# Varying a helical minibinder against Hel308

The target was the helicase ATP-binding domain of the ATP-dependent DNA helicase Hel308 from Haloarcula marismortui.

Target sequence: EAGVTEGENLVASIPTASGKTLIAELAMLSSVARGGKALYIVPLRALASEKQADFEEFEQYGLDIGVSTGNYESEGGWLADKDIVVATSEKVDSLVRNDAPWIEDLTCVVTDEVHLVDDGERGPTLEVTLAKLRRLNPDLQTVALSATIGNAEALATWLDAGLVDSD

Starting minibinder, 75 residues: SSEMDKFVSAMERVVDIVARGNIKKMTNKKIIAIMRKLVAERILAILRKLFPKDMESEEVRKRIVRDHVRIIDDN

Here is the predicted structure of the unmutated complex.
């Protein structure tokens, strides 16, 4: 079926924000270039706004960028037309729980600030959300980015991902 | 330098993993051009910040851009 041509999963420790952003952009753009749909997960609403601004330069090239950080599901339908969606992890969890139909169309997911997986409150939620997305989309490309190496080896094993440490 | 070479190799591997298979089909050529531009411009900006002495060499800068762009081109 369609999933054979997707890129591999990746866990990468990149020491600079601009390096992480570049990798995220390349992953999402390569997926969209094949007709796919990308999701960028952030842990905080302020980060979602920052990434929206970073990605808006692509609108001049015809890509549609969506942002969802609210706690209300009424906006989920319009996200179906976007090439790239930026959302908080809590919003993604809500969309999955409510069976938003476009979730199954995702071909790439990028999770930024994966070092927060060690956070007692948000770590389990992100892990559960990623597991749900991967179950719904077995061929989903998952790219996890962090500034530190923390649990990178365990995460790469769990994601069946290549591990790159820029140390 | 050895430290820069290790970092560059890591970035090349990341770009390869991310782009592998996704670019080879009939895809939006405009997006591929954007990816080439991003790699060419942003890799240099990152390396100038991390390894400013090494990045004084025009020959080093040209090689790095060529090698990363070639990964996008799959040539």
């Amino acid at each position: 079926e369609a999933g054979v041509t997707e890129g591999e999963n990746l866990v990468a420790s990149i020491p600079t924000a601009s390096g992480k952003t570049l990798i995220a952009e390349l992953a999402m753009l390569s997926s969209v270039a094949r007709g796919g749909k990308a999701l960028y997960i952030v842990p905080l609403r302020a980060l979602a706004s920052e990434k929206q601004a970073d990605f808006e330069e692509f609108e001049q090239y015809g890509l549609d960028i969506g942002v969802s950080t609210g706690n209300y599901e009424s906006e989920g339908g319009w996200l179906a037309d976007k090439d790239i969606v930026v959302a908080t992890s809590e919003k993604v969890d809500s969309l999955v729980r409510n069976d938003a139909p476009w979730i199954e169309d995702l071909t790439c997911v990028v999770t930024d600030e994966v070092h927060l997986v060690d956070d007692g409150e948000r770590g389990p939620t992100l892990e559960v959300t990623l597991a749900k997305l991967r179950r719904l989309n077995p061929d989903l490309q998952t790219v996890a980015l962090s500034a530190t190496i923390g649990n990178a080896e365990a995460l790469a094993t769990w994601l069946d991902a290549g591990l790159v440490d820029s140390d | 330098s050895s430290e820069m070479d290790k970092f560059v190799s890591a970035m090349e591997r990341v770009v390869d993993i991310v782009a592998r298979g996704n670019i080879k089909k009939m895809t939006n050529k405009k997006i591929i051009a954007i990816m080439r531009k991003l790699v060419a411009e942003r890799i240099l900006a990152i390396l100038r910040k991390l390894f400013p002495k090494d990045m004084e060499s025009e020959e080093v800068r040209k090689r790095i851009v060529r090698d990363h762009v070639r990964i996008i081109d799959d040539n």

The site combined a largely hydrophobic target helix, including Leu22, Ile23, Leu26 and Leu29, with strand residues Leu10 and Val164, aromatic Phe58 and Tyr61, and several charged side chains. Two binder helices, joined by a loop, lay against it. All structures and binding outcomes here were computed rather than measured.

## 1. Arg20→Asn/Gly21→Glu

In the binder's first helix, Arg20 formed a salt bridge with target Glu8, while Gly21 grazed target Thr5. The model estimated that Arg20→Asn/Gly21→Glu diminished binding, so the starting design remained the current lead.

No reliable pose emerged. A new negative charge near target Glu8 may have been unfavorable, but neither change was tested alone.

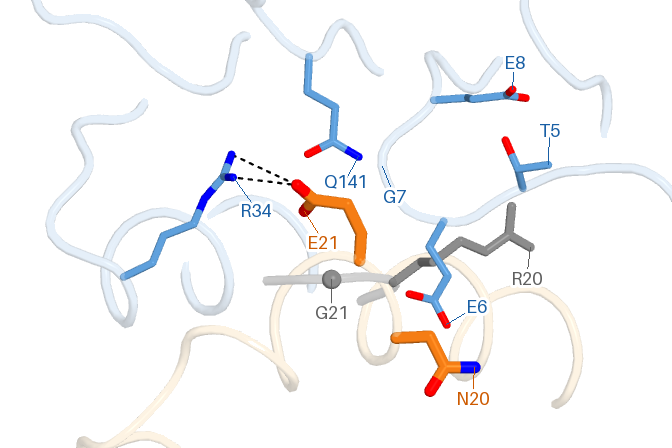
Arg20→Asn/Gly21→Glu, with old side chains gray, new ones orange, and target residues, including Thr5 and Glu8, blue. Each close-up shows one of several predicted models, with close polar atoms joined by dashes; the text counts only contacts that most of the models share.

## 2. Val15→Gly/Ile43→Phe

Val15 in the first helix and Ile43 in the second made only glancing contact with target Leu26 and Leu22, respectively. Val15→Gly/Ile43→Phe left predicted affinity about as it was and was not kept.

Phe43 settled against target Leu22, but binder Arg42 lost its contact there. Gains and losses across the interface may have cancelled out.

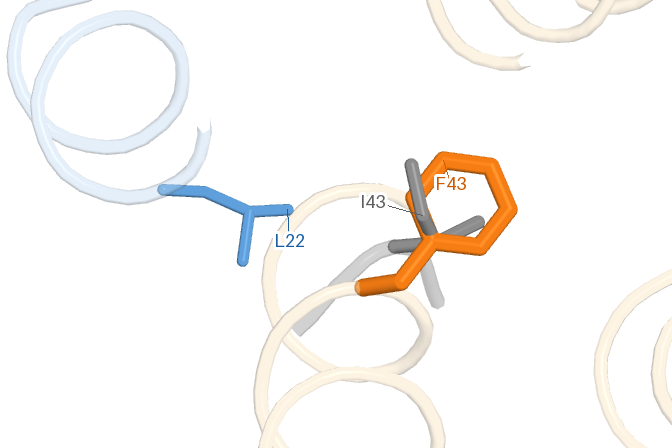
Ile43→Phe beside target Leu22.

## 3. Met11→Trp/Asn22→Glu

In the first helix, Met11 rested on target Ile23, and Asn22 hydrogen-bonded to target Ser30 and Arg34. Met11→Trp/Asn22→Glu amounted to a large predicted setback and was dropped.

The binder could not be placed with confidence. Tryptophan may have been too bulky, or glutamate, which lacks asparagine's hydrogen-bond donor, may have disrupted the polar contacts.

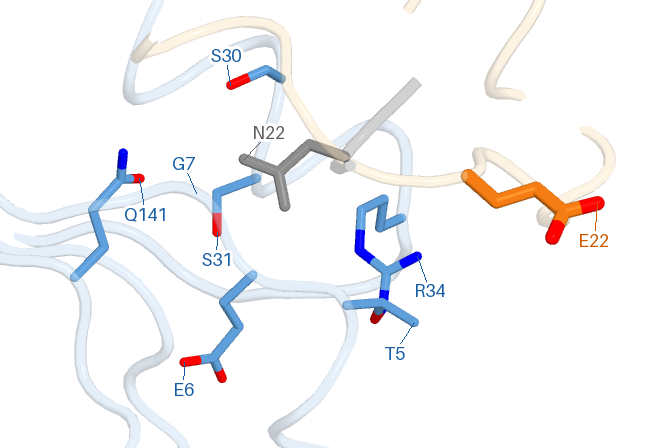
Asn22→Glu overlaid on the current lead's pose, near target Ser30, Arg34 and Gln141.

## 4. Asn22→Leu/Arg42→His

This variant again replaced Asn22, the partner of target Ser30 and Arg34. It also replaced second-helix Arg42, which touched target Leu22 and formed salt bridges with target Glu25 and Glu57. According to the prediction, Asn22→Leu/Arg42→His made the binder far worse at holding the target, and the current lead stood.

There was no dependable structure to inspect. Leucine's side chain cannot hydrogen-bond, and histidine is short and mostly uncharged, so either could have removed useful polar interactions.

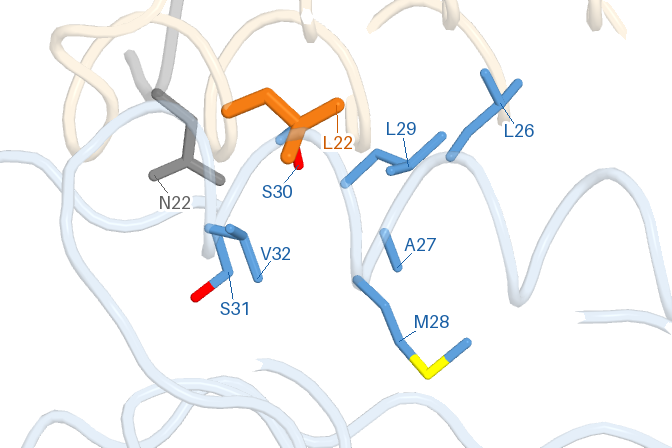
Asn22→Leu overlaid on the current lead's pose, with target Leu26 through Val32.

## 5. Thr27→Tyr/Lys37→Val

Loop residue Thr27 brushed target Ala33, and second-helix Lys37 just reached target Tyr61. Relative to the current lead, Thr27→Tyr/Lys37→Val was predicted to bind about the same and was set aside.

Tyr27 lay against target Arg34, while Val37 made no lasting target contact. The added contact at the loop apparently brought no net benefit in this pairing.

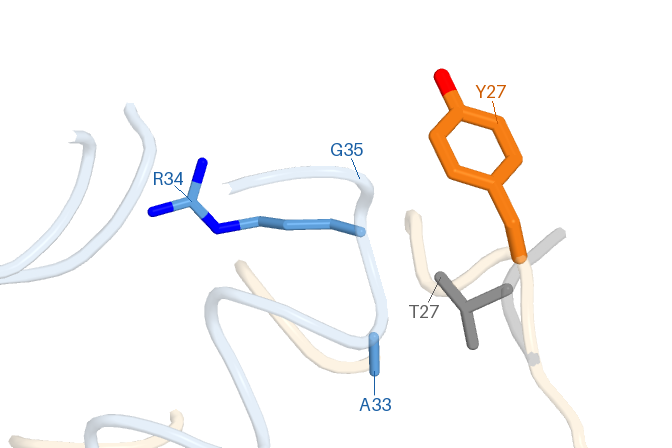
Thr27→Tyr with target Ala33, Arg34 and Gly35.

## 6. Ile31→Gln/Lys37→Arg/Leu50→Phe

Along the second helix, Ile31 nestled among target Leu29, Val32, Ala33 and Leu63, Lys37 skimmed target Tyr61, and Leu50 met target Thr16. The model estimated that Ile31→Gln/Lys37→Arg/Leu50→Phe greatly diminished binding, and it was discarded.

Its pose was uncertain. Burying glutamine's polar amide in a hydrophobic patch is a plausible cause, although the other changes may have contributed.

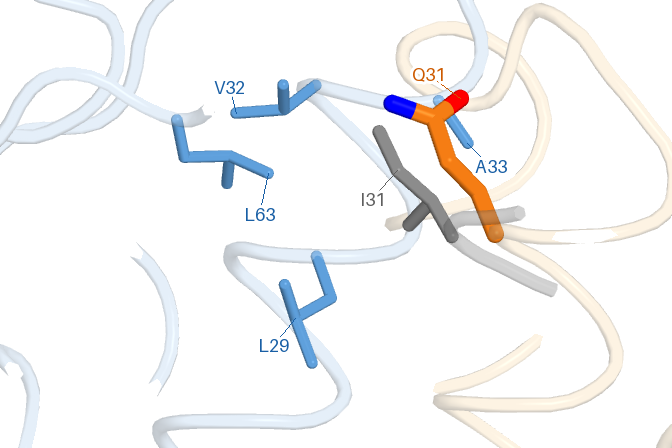
Ile31→Gln overlaid on the current lead's pose, among target Leu29, Val32, Ala33 and Leu63.

## 7. Ala19→Leu/Arg20→Lys

In the first helix, Ala19 lightly touched target Ser30, next to the salt bridge from Arg20 to target Glu8. Ala19→Leu/Arg20→Lys improved predicted affinity and became the current lead.

Leu19 only grazed target Leu26 and Ser30, while Lys20 gave up the salt bridge and brushed target Thr5. These sparse contacts did not explain the gain.

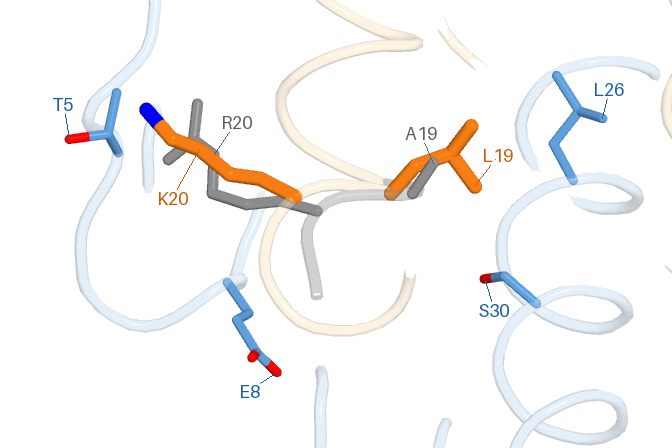
Ala19→Leu/Arg20→Lys with target Thr5, Glu8, Leu26 and Ser30.

## 8. Lys20→Arg/Ile34→Leu

Lys20 had only its faint contact with target Thr5, while second-helix Ile34 leaned on target Phe58 and Tyr61. Lys20→Arg/Ile34→Leu was a predicted improvement, and both changes were carried forward.

Arg20 restored the salt bridge to target Glu8. Leu34 kept both aromatic contacts and added target Leu29. Leucine branches farther from the backbone than isoleucine and may have fitted this patch better, but either change could account for the gain.

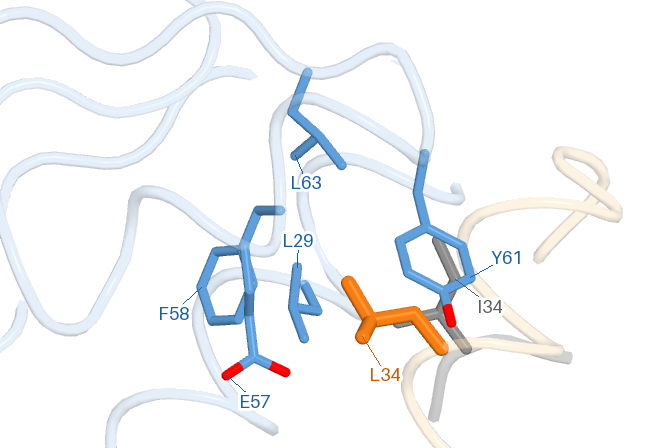
Ile34→Leu with target Leu29, Phe58 and Tyr61.

## 9. Val14→Ala/Arg42→Lys

First-helix Val14 sat against target Ile23 and Val164, and Arg42 contacted target Leu22, Glu25 and Glu57. According to the prediction, Val14→Ala/Arg42→Lys made the binder better at holding the target. It became the current lead.

Ala14 kept both partners, and Lys42 lost only the salt bridge to target Glu57. Binder Met11 and Ile17 gained contacts with target Ile14 and Glu8, respectively, perhaps because the small, helix-favoring alanine let the first helix settle more comfortably.

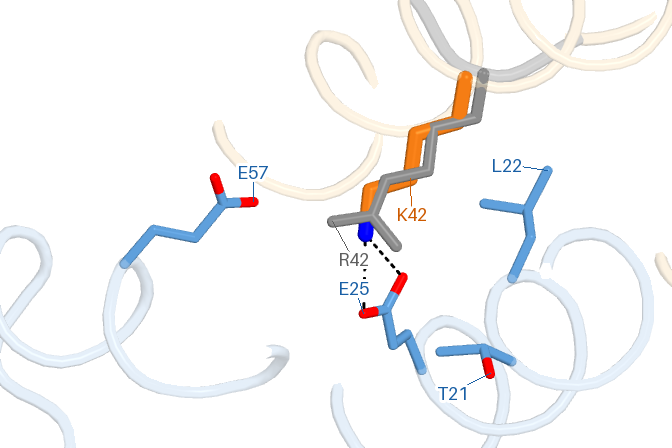
Arg42→Lys with target Leu22, Glu25 and Glu57.

## 10. Ala14→Lys/Leu19→Tyr

Ala14 faced target Ile23 and Val164, while Leu19 skimmed target Leu26 and Ser30. Relative to the current lead, Ala14→Lys/Leu19→Tyr was expected to bind far worse and was rejected.

No trustworthy pose was found. A long, charged lysine probably suited alanine's hydrophobic surroundings poorly, though a cost from tyrosine could not be excluded.

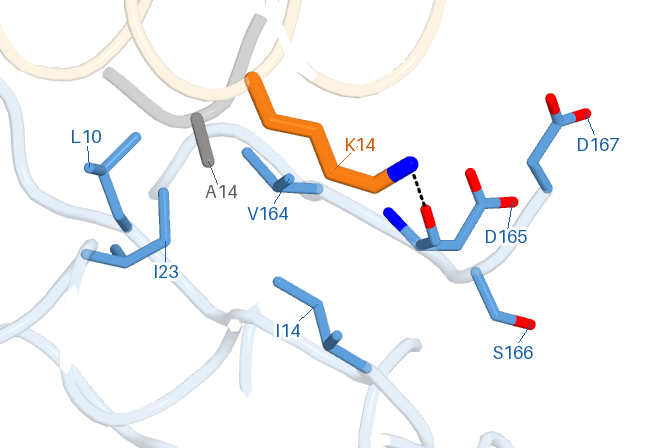
Ala14→Lys with target Leu10, Ile14, Ile23 and Val164.

## 11. Ala10→Leu/Leu19→Phe

First-helix Ala10 touched target Ser166, and Leu19 lay loosely by target Leu26 and Ser30. The model estimated that Ala10→Leu/Leu19→Phe did not appreciably change binding, so the current lead stayed.

Leu10 spread across target Ile14, Pro15 and Val164 through Ser166, and Phe19 rested on target Ser30. Binder Val18, however, lost contact with target Leu10, which may have offset the extra packing.

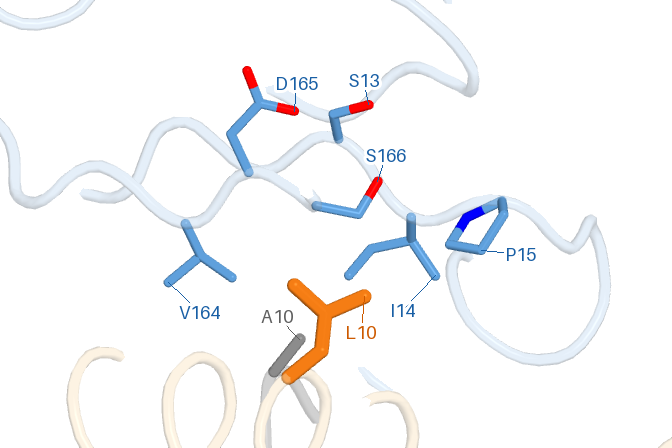
Ala10→Leu with target Ile14, Pro15 and Val164 through Ser166.

## 12. Val18→Ser/Lys30→Ile

First-helix Val18 pressed against target Leu10 and Ala27, and its backbone hydrogen-bonded to target Gln141. Second-helix Lys30 scarcely reached target Tyr61. Val18→Ser/Lys30→Ile sharply weakened predicted affinity and was not kept.

Ser18 retained the other contacts but lost target Leu10, while Ile30 packed against target Tyr61. Small, polar serine probably covered the hydrophobic surface less well than valine, although its effect was not isolated.

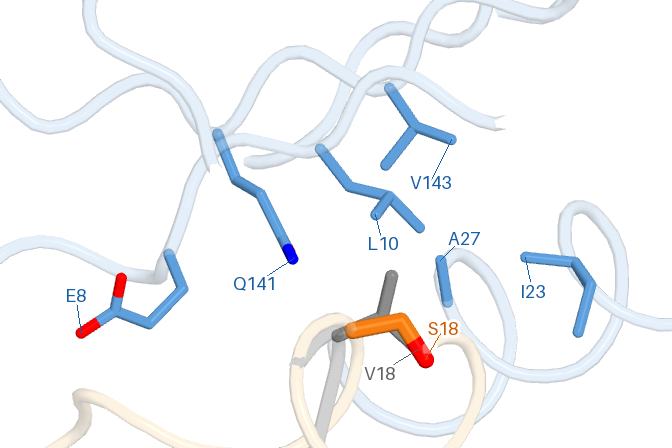
Val18→Ser with target Leu10, Ala27 and Gln141.

## 13. Ala10→Thr/Arg20→Ile/Ile31→Val

Ala10 touched target Ser166. Arg20 had a salt bridge to target Glu8 and a backbone hydrogen bond to target Gly7, and Ile31 sat among target Leu29, Val32, Ala33 and Leu63. Ala10→Thr/Arg20→Ile/Ile31→Val came out as a predicted improvement and became the current lead.

Thr10 added target Val164, Ile20 merely brushed target Glu8, and Val31 kept its partners except target Val32. Binder Asn22 gained a hydrogen bond to target Gln141. No single change could be credited, but the salt bridge appeared dispensable.

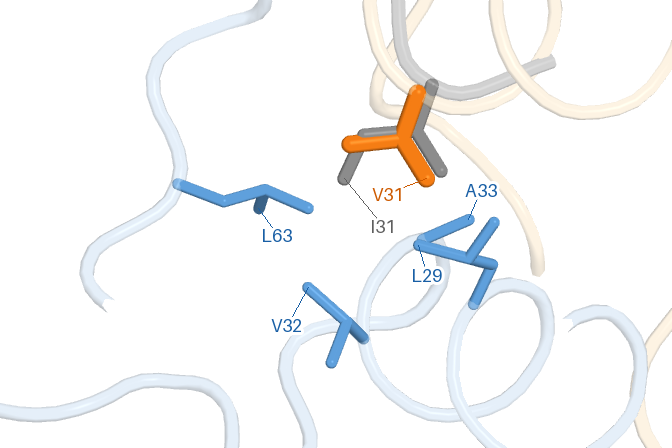
Ile31→Val with target Leu29, Val32, Ala33 and Leu63.

## 14. Ile17→Tyr/Thr27→Phe/Asn28→Val

First-helix Ile17 rested on target Leu10, while loop residues Thr27 and Asn28 made backbone hydrogen bonds with target Ala33. According to the prediction, Ile17→Tyr/Thr27→Phe/Asn28→Val made the binder far worse at holding the target, and it was dropped.

The model gave no clear placement. Tyr17 may have crowded the target's strand, or Val28 may have distorted the loop. Phe27 seemed a less likely cause, since variant 5 had tolerated an aromatic ring there.

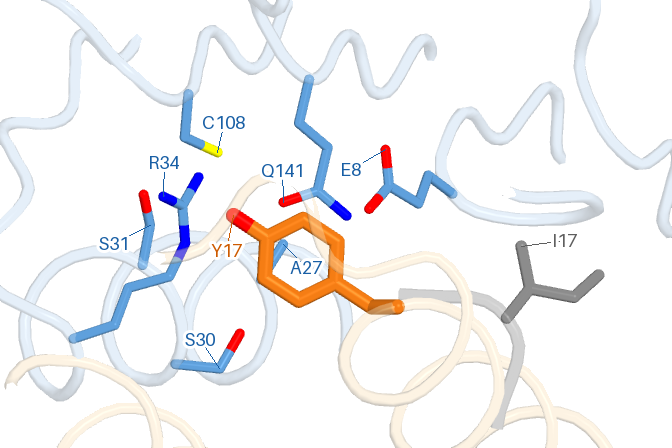
Ile17→Tyr overlaid on the current lead's pose, near target Glu8, Ser30, Arg34 and Gln141.

## 15. Phe7→Tyr/Thr27→Ile/Leu34→His

First-helix Phe7 lay on target Pro15, Thr27 hydrogen-bonded through its backbone to target Ala33, and Leu34 contacted target Leu29, Phe58 and Tyr61. Relative to the current lead, Phe7→Tyr/Thr27→Ile/Leu34→His was predicted to bind far worse and was rejected.

Tyr7 and His34 added hydrogen bonds to target Thr16 and Tyr61, respectively. However, Ile27 lost the backbone bond, His34 lost target Leu29, and binder Leu38 lost target Phe58. The new polar contacts apparently could not compensate.

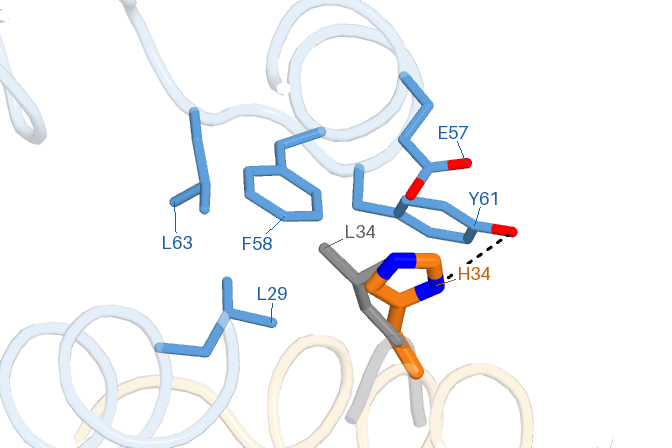
Leu34→His with target Leu29, Phe58 and Tyr61.

## The resulting design and what the target favors

Variant 13 was the best overall, with far better predicted binding than the start. It carried Ala10→Thr/Val14→Ala/Ala19→Leu/Arg20→Ile/Ile31→Val/Ile34→Leu/Arg42→Lys.

Final sequence: SSEMDKFVSTMERAVDIVLIGNIKKMTNKKVIALMRKLVAEKILAILRKLFPKDMESEEVRKRIVRDHVRIIDDN

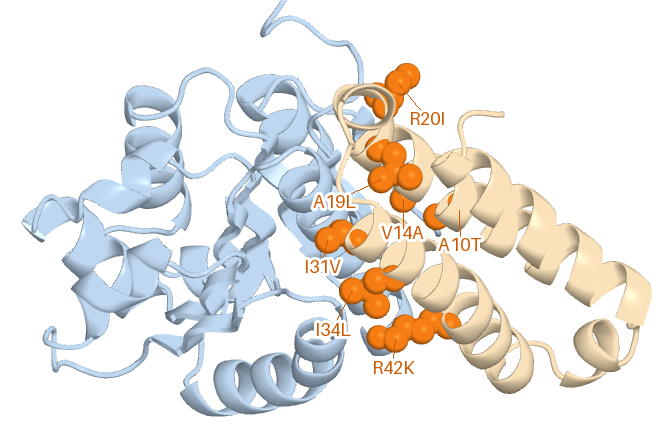
The final complex, with the target pale blue, the binder pale orange, and side chains that differ from the start as orange spheres.

The predictions favored a hydrophobic face spanning both binder helices, although every preference was inferred from grouped changes. On the first helix, that meant Met11 and a small residue at position 14 against target Ile23, with aliphatic Ile17 and Val18 over target Leu10. On the second, it meant valine or isoleucine at 31 and leucine at 34, which joined Met35 and Leu38 in covering the patch around target Leu29, Phe58 and Tyr61.

The favored polar contacts came from binder Asn22 to target Ser30, Arg34 and Gln141, from a positive side chain at binder position 42 to target Glu25, and from the loop backbone to target Ala33. Binder positions 10, 19 and 20 accepted more variety.

The predictions argued against polar or charged side chains at binder positions 14, 18, 31 and 34, large aromatic rings at 11 and 17, and replacing Asn22. They favored matching each side chain's size and polarity to its surroundings over simply adding contacts.